Client: The target is UPF0102 protein F4X08_15115 from the FCB group, possibly just one domain of it: MAPIPGTHPEDNMTASKQILGSRGESIAEAFLRRKGHAVLARNYRDPVSRCEIDLITRDGDELVFVEVKAGTGRRFGDPHSWVDARKQRHIARAARRFLQERRWHETPCRFDVIGIDLSRNPPGVTHLEHAFWSAV

The starting nanobody is: QVQLVESGGGLVQAGGSLRLSCAASGSNISTYNRGWYRQAPGKERELVAAINSFGSSTYYADSVKGRFTISRDNAKNTVYLQMNSLKPEDTAVYYCAAGSILLMLDYWGQGTQVTVSS

A model of the two together, with the target as the first chain:
């Protein structure tokens, strides 16, 4: 009896996770554009430390470094716990590199977190402005 | 070195007002973002209000929108928090903060007590 051609659970979970992450970032980007942000970069990676930032936008005079958290089917918990101290430091390091590369030494900046609840229709969006001060 | 000193806290009746001040010393402080945090007993410190280095953007926690106003006077290196229509739940130690992403530095004041009686 020939083996059934495979769908492995790991393959389905990996594709689903990638789709959720990508869809979450697309929703967050559209949300921010509707709020008047200009998108400057997606999935920026600091070439030295390899720390990453999901979205970098400009809101008026202010540069905004955005972390996107997407998920399904459950409570997200306290929005202030969505990005732990280690991740905050990684985002801040990448943000510093981004500023240095462009010699933007006086641009005001902030860090935001956007939670995307993909279990809702339409998806739930929570935008936590100034989610962390400076994680250094 | 940057030092931050809060003042203006105290006891006030519900419905009253207070103005907190945060004087800063140190070079280049005008390029820092400034903010006010508060911490009530048994609770985590929360961001109440923030203002960027240009003064062009402000943030307020939902619990204080419409009642509190943050402002900055760069000539005096001072940030203010005007607190109107105070409620007992506003009772906390209020801390001012200054931060720079480029320098990877934060500074915090020692805190000033605000107590709102019913």
């Amino acid at each position: 009896m020939a083996p059934i051609p495979g769908t492995h659970p790991e393959d389905n979970m990996t594709a689903s996770k990638q789709i959720l992450g990508s869809r979450g970032e697309s929703i967050a980007e559209a949300f921010l554009r509707r709020k008047g942000h200009a998108v400057l970069a997606r999935n920026y990676r600091d070439p030295v430390s390899r720390c990453e930032i999901d979205l970098i936008t400009r809101d008026g005079d202010e540069l905004v470094f955005v972390e996107v958290k997407a998920g399904t089917g459950r409570r997200f918990g306290d929005p202030h716990s969505w990005v732990d101290a280690r991740k905050q430091r990684h985002i801040a390091r990448a943000a510093r590199r981004f500023l240095q590369e462009r010699r933007w030494h006086e641009t005001p900046c902030r860090f935001d977190v956007i939670g995307i609840d993909l279990s809702r229709n339409p998806p739930g969006v929570t935008h936590l402005e100034h989610a962390f001060w400076s994680a250094v | 070195q940057v030092q931050l000193v809060e003042s203006g806290g105290g006891l006030v009746q519900a419905g009253g007002s207070l103005r907190l001040s945060c004087a800063a010393s140190g070079s280049n402080i005008s390029t820092y973002n400034r903010g006010w945090y508060r911490q009530a007993p048994g609770k985590e410190r929360e961001l109440v209000a923030a203002i960027n280095s240009f003064g062009s953007s402000t943030y307020y926690a939902d619990s204080v929108k419409g009642r509190f106003t943050i402002s900055r006077d760069n000539a005096k290196n001072t940030v203010y928090l005007q607190m109107n229509s105070l409620k007992p739940e506003d009772t906390a130690v209020y801390y001012c903060a200054a931060g720079s992403i480029l320098l990877m530095l934060d500074y915090w004041g020692q805190g000033t007590q605000v107590t709102v009686s019913s």

Where does it sit?

Consultant: Structures and outcomes here are all computed, not measured, and numbering is sequential along each chain. The binder's CDR3 meets a target helix at Arg96 and Leu99, and a strand at Cys109 and Phe111. CDR2 covers the target's Glu62, Pro108 and His130, while several binder residues surround its Trp133.

Client: What does L102K do in CDR3?

Consultant: It ranks worse. The binder's Leu102 rests against the target's Leu99 and His105, with a backbone hydrogen bond to Arg96. Lysine yields no reliable pose, perhaps because its charge suits this partly hydrophobic patch poorly.

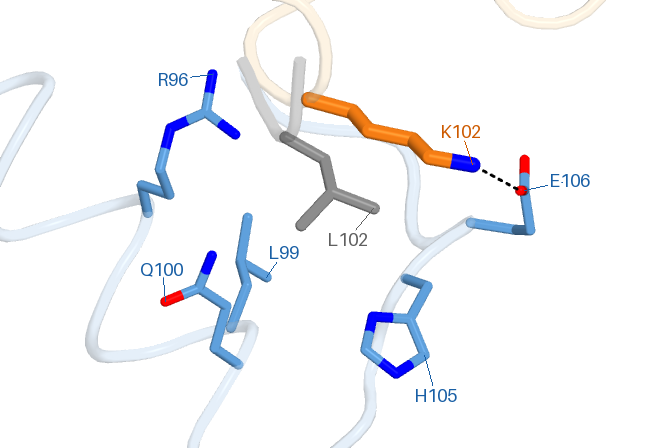
L102K near the target's Arg96, Leu99 and His105, with the old side chain gray, the new one orange and target residues blue. Dashes in these pictures mark polar contacts in a single prediction; the discussion ignores those that don't recur across predictions.

Client: And M104W, in the same loop?

Consultant: The modelled interaction gets weaker. Methionine lies against the target's Ala92 and Arg96, where a rigid indole may not fit, though the variant's placement is too uncertain to tell.

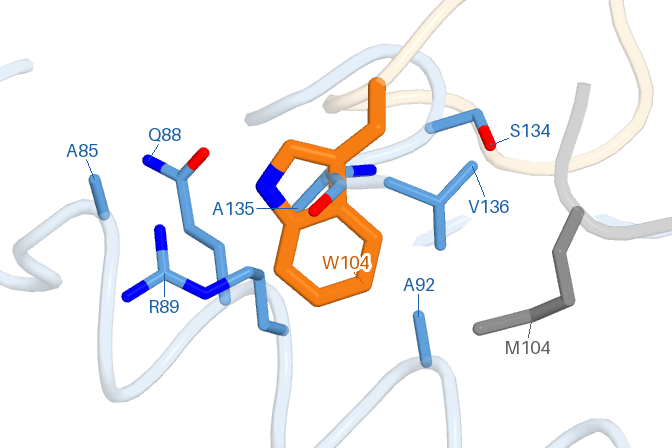
M104W overlaid on the parent's pose, near the target's Arg89 and Ala92.

Client: How about S57N and Y59E in CDR2, with A98I in CDR3?

Consultant: That trial ranks worse, without a dependable pose. In the parent, Ser57 hydrogen-bonds to the target's Glu62, Tyr59 covers its Glu129 and His130, and Ala98 grazes its Trp133. A glutamate beside Glu129 could be repelled, but no mutation is isolated.

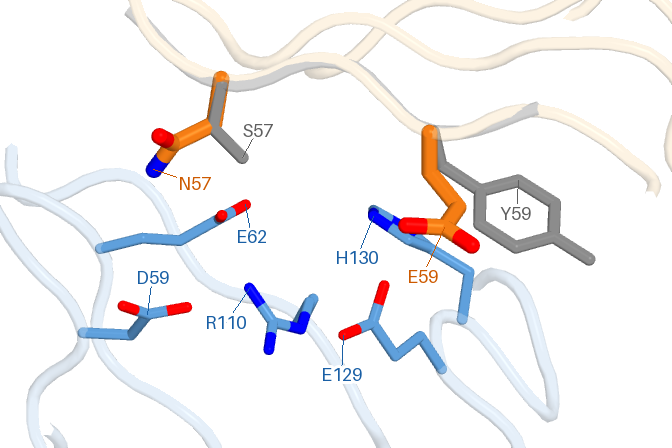
Y59E and S57N overlaid on the parent's pose, near the target's Glu62, Glu129 and His130.

Client: What of F54L, Y59D and L102M?

Consultant: Predicted binding weakens, and the docking is unclear. The set removes the Phe54 ring from the target's Asp61 and Pro108, and the Tyr59 ring from its His130, so lost aromatic packing may contribute.

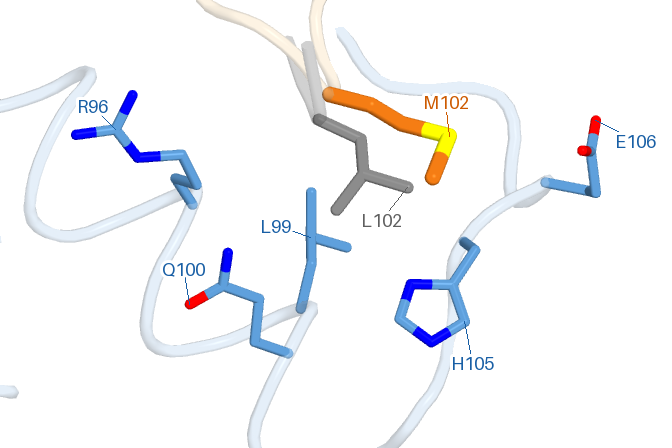
L102M near the target's Arg96, Leu99 and His105.

Client: Suppose we combine Y59N, L102I and D106F?

Consultant: This ranks worse, with no trustworthy pose. The binder's Asp106 touches the target's Trp133 and hydrogen-bonds to its Ser134, a bond that a phenylalanine side chain cannot make. The other mutations could matter as much.

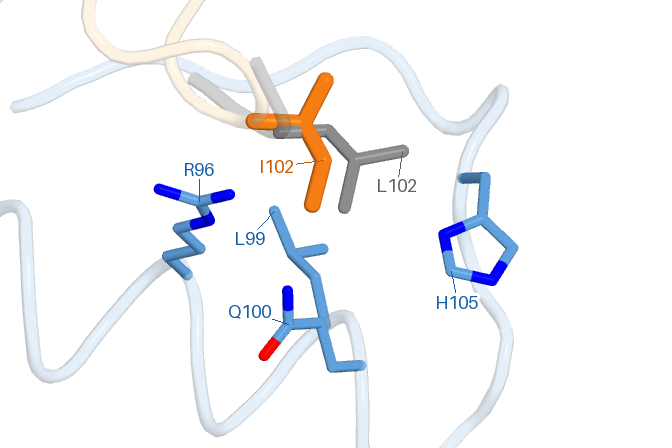
L102I near the target's Leu99, Gln100 and His105.

Client: And G35E in CDR1 with Y59I?

Consultant: The modelled interaction is weaker, and its geometry unresolved. An acid replaces a glycine that only skims the target's Trp133, and even a hydrophobic substitute for Tyr59 lacks its flat ring. Either could be responsible.

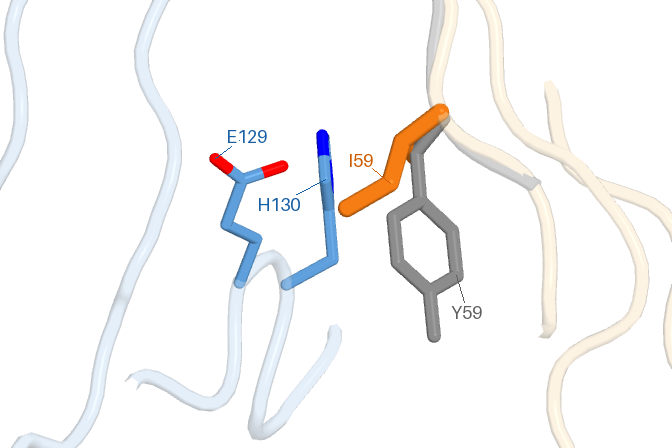
Y59I overlaid on the parent's pose, near the target's Glu129 and His130.

Client: What about S53D alone, in CDR2?

Consultant: It ranks worse. Serine just brushes the target's Glu106 and Pro108. Aspartate gives no credible pose, plausibly because it brings negative charge close to Glu106.

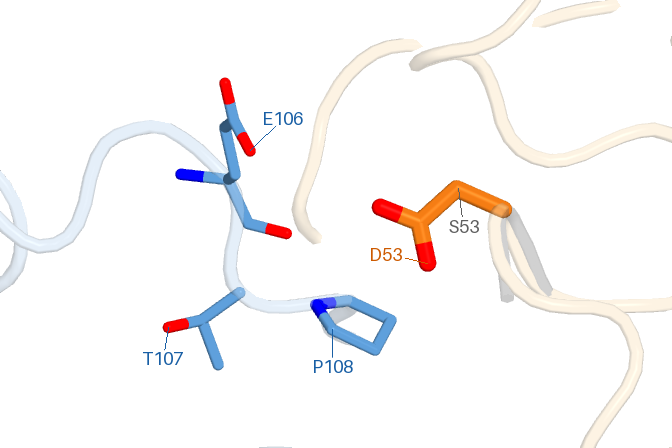
S53D overlaid on the parent's pose, near the target's Glu106 and Pro108.

Client: And L105R in CDR3?

Consultant: The modelled interaction gets stronger, and this becomes the parent. Leucine and arginine alike make only glancing contact with the target's Ser134, so the contacts don't explain the gain.

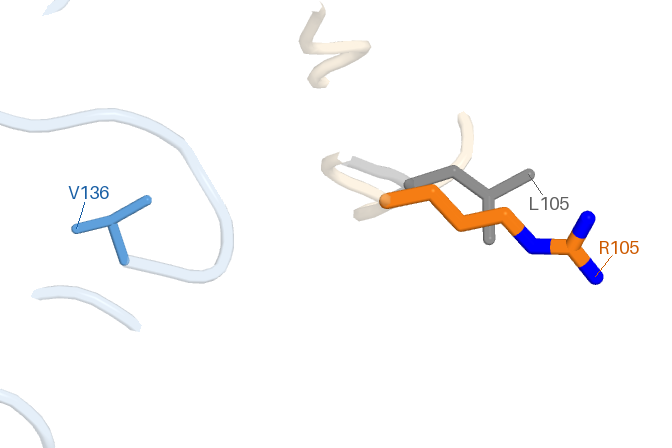
L105R near the target's Val136.

Client: How do G99Q, I101V and L102Y fare in that loop?

Consultant: They rank about level, so the parent stays. Gln99 reaches the target's Trp133, and Val101 adds its Ala95 and Leu99 to Cys109 and Phe111. Tyr102 keeps the old contacts and extends to the target's Gln100 and Trp104. However, the binder's Asn33 leaves Trp133 and its Phe54 leaves Asp61, which may offset those additions.

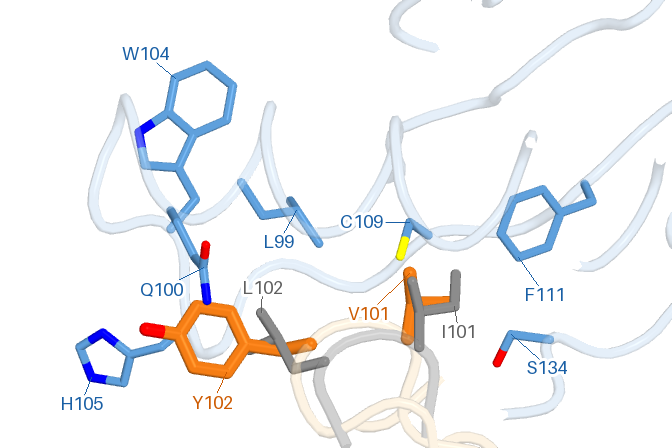
I101V and L102Y near the target's Leu99, Trp104, His105 and Phe111.

Client: What happens with N52H in CDR2, plus A97V and A98L?

Consultant: They rank far worse. Asn52 touches the target's Glu62 and Pro108; histidine adds hydrogen bonds to Glu62 and the Cys109 backbone, and contacts with Arg110 and His130. But the binder's Asn33 loses its bond to Cys109, and its Ser56 loses one to Asp61. Val97 and Leu98 find no new partners, so their bulk may strain the base of CDR3.

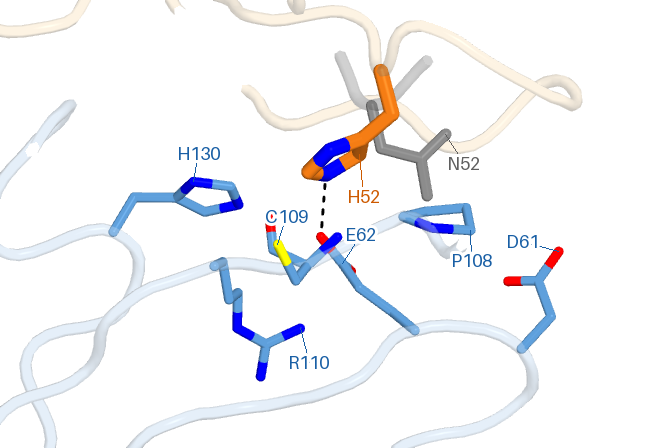
N52H near the target's Glu62, Cys109, Arg110 and His130.

Client: And A97F, G99K and L102P, all in CDR3?

Consultant: Predicted binding is far weaker, with no settled pose. Larger side chains may crowd the target's Trp133, while proline restricts the loop and lacks the backbone NH for hydrogen bonding near the target's Arg96.

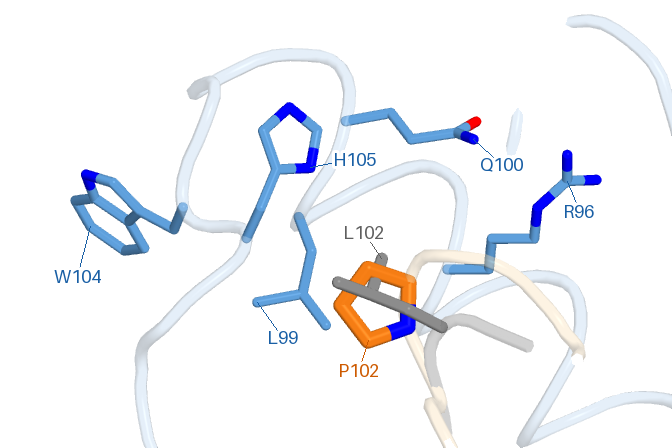
L102P near the target's Arg96, Leu99 and His105.

Client: What about Y59R, G99F and I101G?

Consultant: The trial ranks far worse and cannot be placed reliably. Glycine removes the hydrophobic side chain lying on the target's Cys109 and Phe111, a plausible cost, though Tyr59 also goes and position 99 grows.

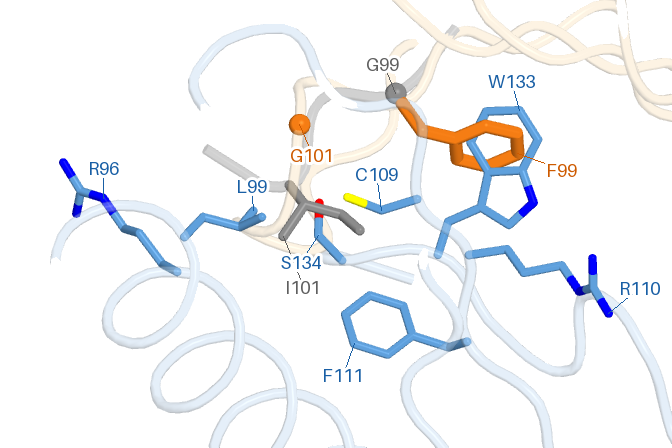
I101G and G99F overlaid on the parent's pose, near the target's Cys109, Phe111 and Trp133.

Client: And G35R with N52Q?

Consultant: The modelled interaction gets far stronger, making this the parent. Arg35 lies against the target's Trp133, which glycine hardly reached, possibly giving a cation–π interaction. Gln52 keeps the target's Glu62 and Pro108 and adds hydrogen bonds to Glu62 and the Cys109 backbone, the latter lost by the binder's Asn33. Histidine made those bonds too, in a design that fared badly, so they don't guarantee a gain, and neither mutation can take sole credit.

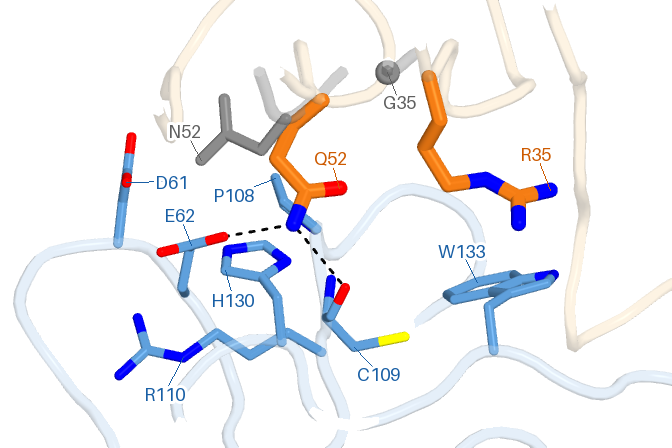
N52Q and G35R near the target's Glu62, Cys109 and Trp133.

Client: How about N33I in CDR1, with S53H and L102I?

Consultant: This ranks better and is carried forward. Ile33 keeps asparagine's contact with the target's Trp133, using a hydrophobic side chain. His53 reaches beyond serine to lie on the target's Pro108 and hydrogen-bond to the Glu106 backbone. Ile102 gives up the bond to Arg96 but adds contact with Gln100. L102I also appeared in a weaker-ranking set, so its own effect is unknown.

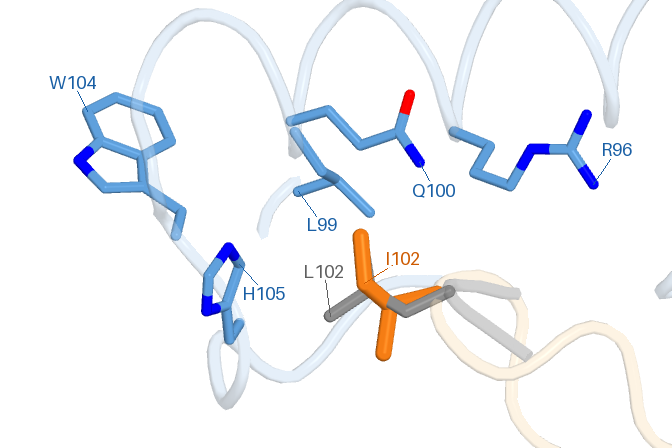
L102I near the target's Leu99, Gln100 and His105.

Client: And R34M in CDR1, with Q52N and I102L?

Consultant: That ranks far worse, and the binder shifts. Position 34 has no lasting target contact either way. Leu102 regains the bond to the target's Arg96, but the shorter Asn52 abandons Glu62 and Cys109 for His130 and Trp133, and the binder's His53 loses its bond to Glu106. Losing these CDR2 anchors may explain the drop, though Met34 could act indirectly.

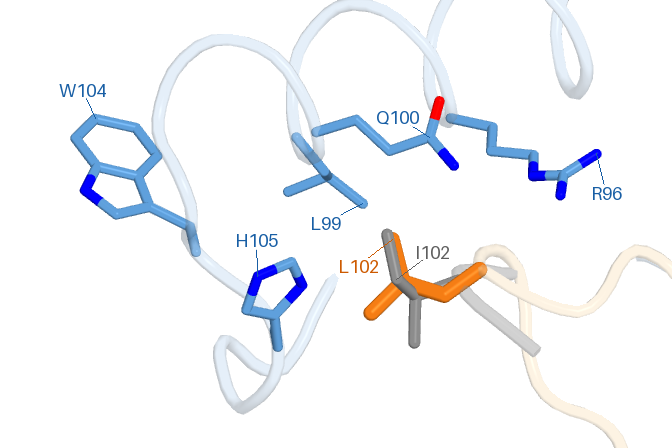
I102L near the target's Arg96, Leu99 and His105.

Client: Which design is best overall?

Consultant: The one carrying N33I, G35R, N52Q, S53H, L102I and L105R ranks far better than the start, with a confidently predicted interface: QVQLVESGGGLVQAGGSLRLSCAASGSNISTYIRRWYRQAPGKERELVAAIQHFGSSTYYADSVKGRFTISRDNAKNTVYLQMNSLKPEDTAVYYCAAGSIILMRDYWGQGTQVTVSS

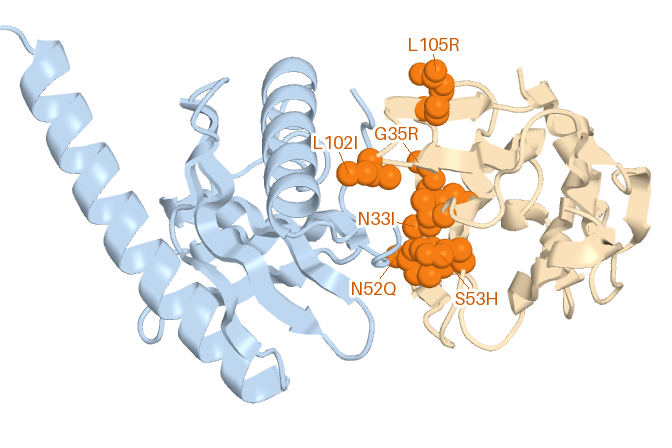
The final complex, with the target pale blue, the binder pale orange and the mutated side chains as orange spheres.

Client: So what does this target want?

Consultant: The predictions favor hydrophobic binder residues at 101 and 102, against the target's Leu99, Phe111 and His105, and methionine at 104 by its Arg96. They favor Ile33, Arg35 and Asp106 around the target's Trp133. In CDR2, they favor Gln52 and His53 bonding to the target's Glu62 and nearby backbone, with aromatic rings at 54 and 59 over its Pro108 and His130. Much of this rests on combined mutations, whereas Arg105 helps alone, for unclear reasons.

They disfavor lysine at 102, tryptophan at 104 and aspartate at 53. Every set that replaces Tyr59 or enlarges Ala97 or Ala98 also ranks worse, although none isolates the cause.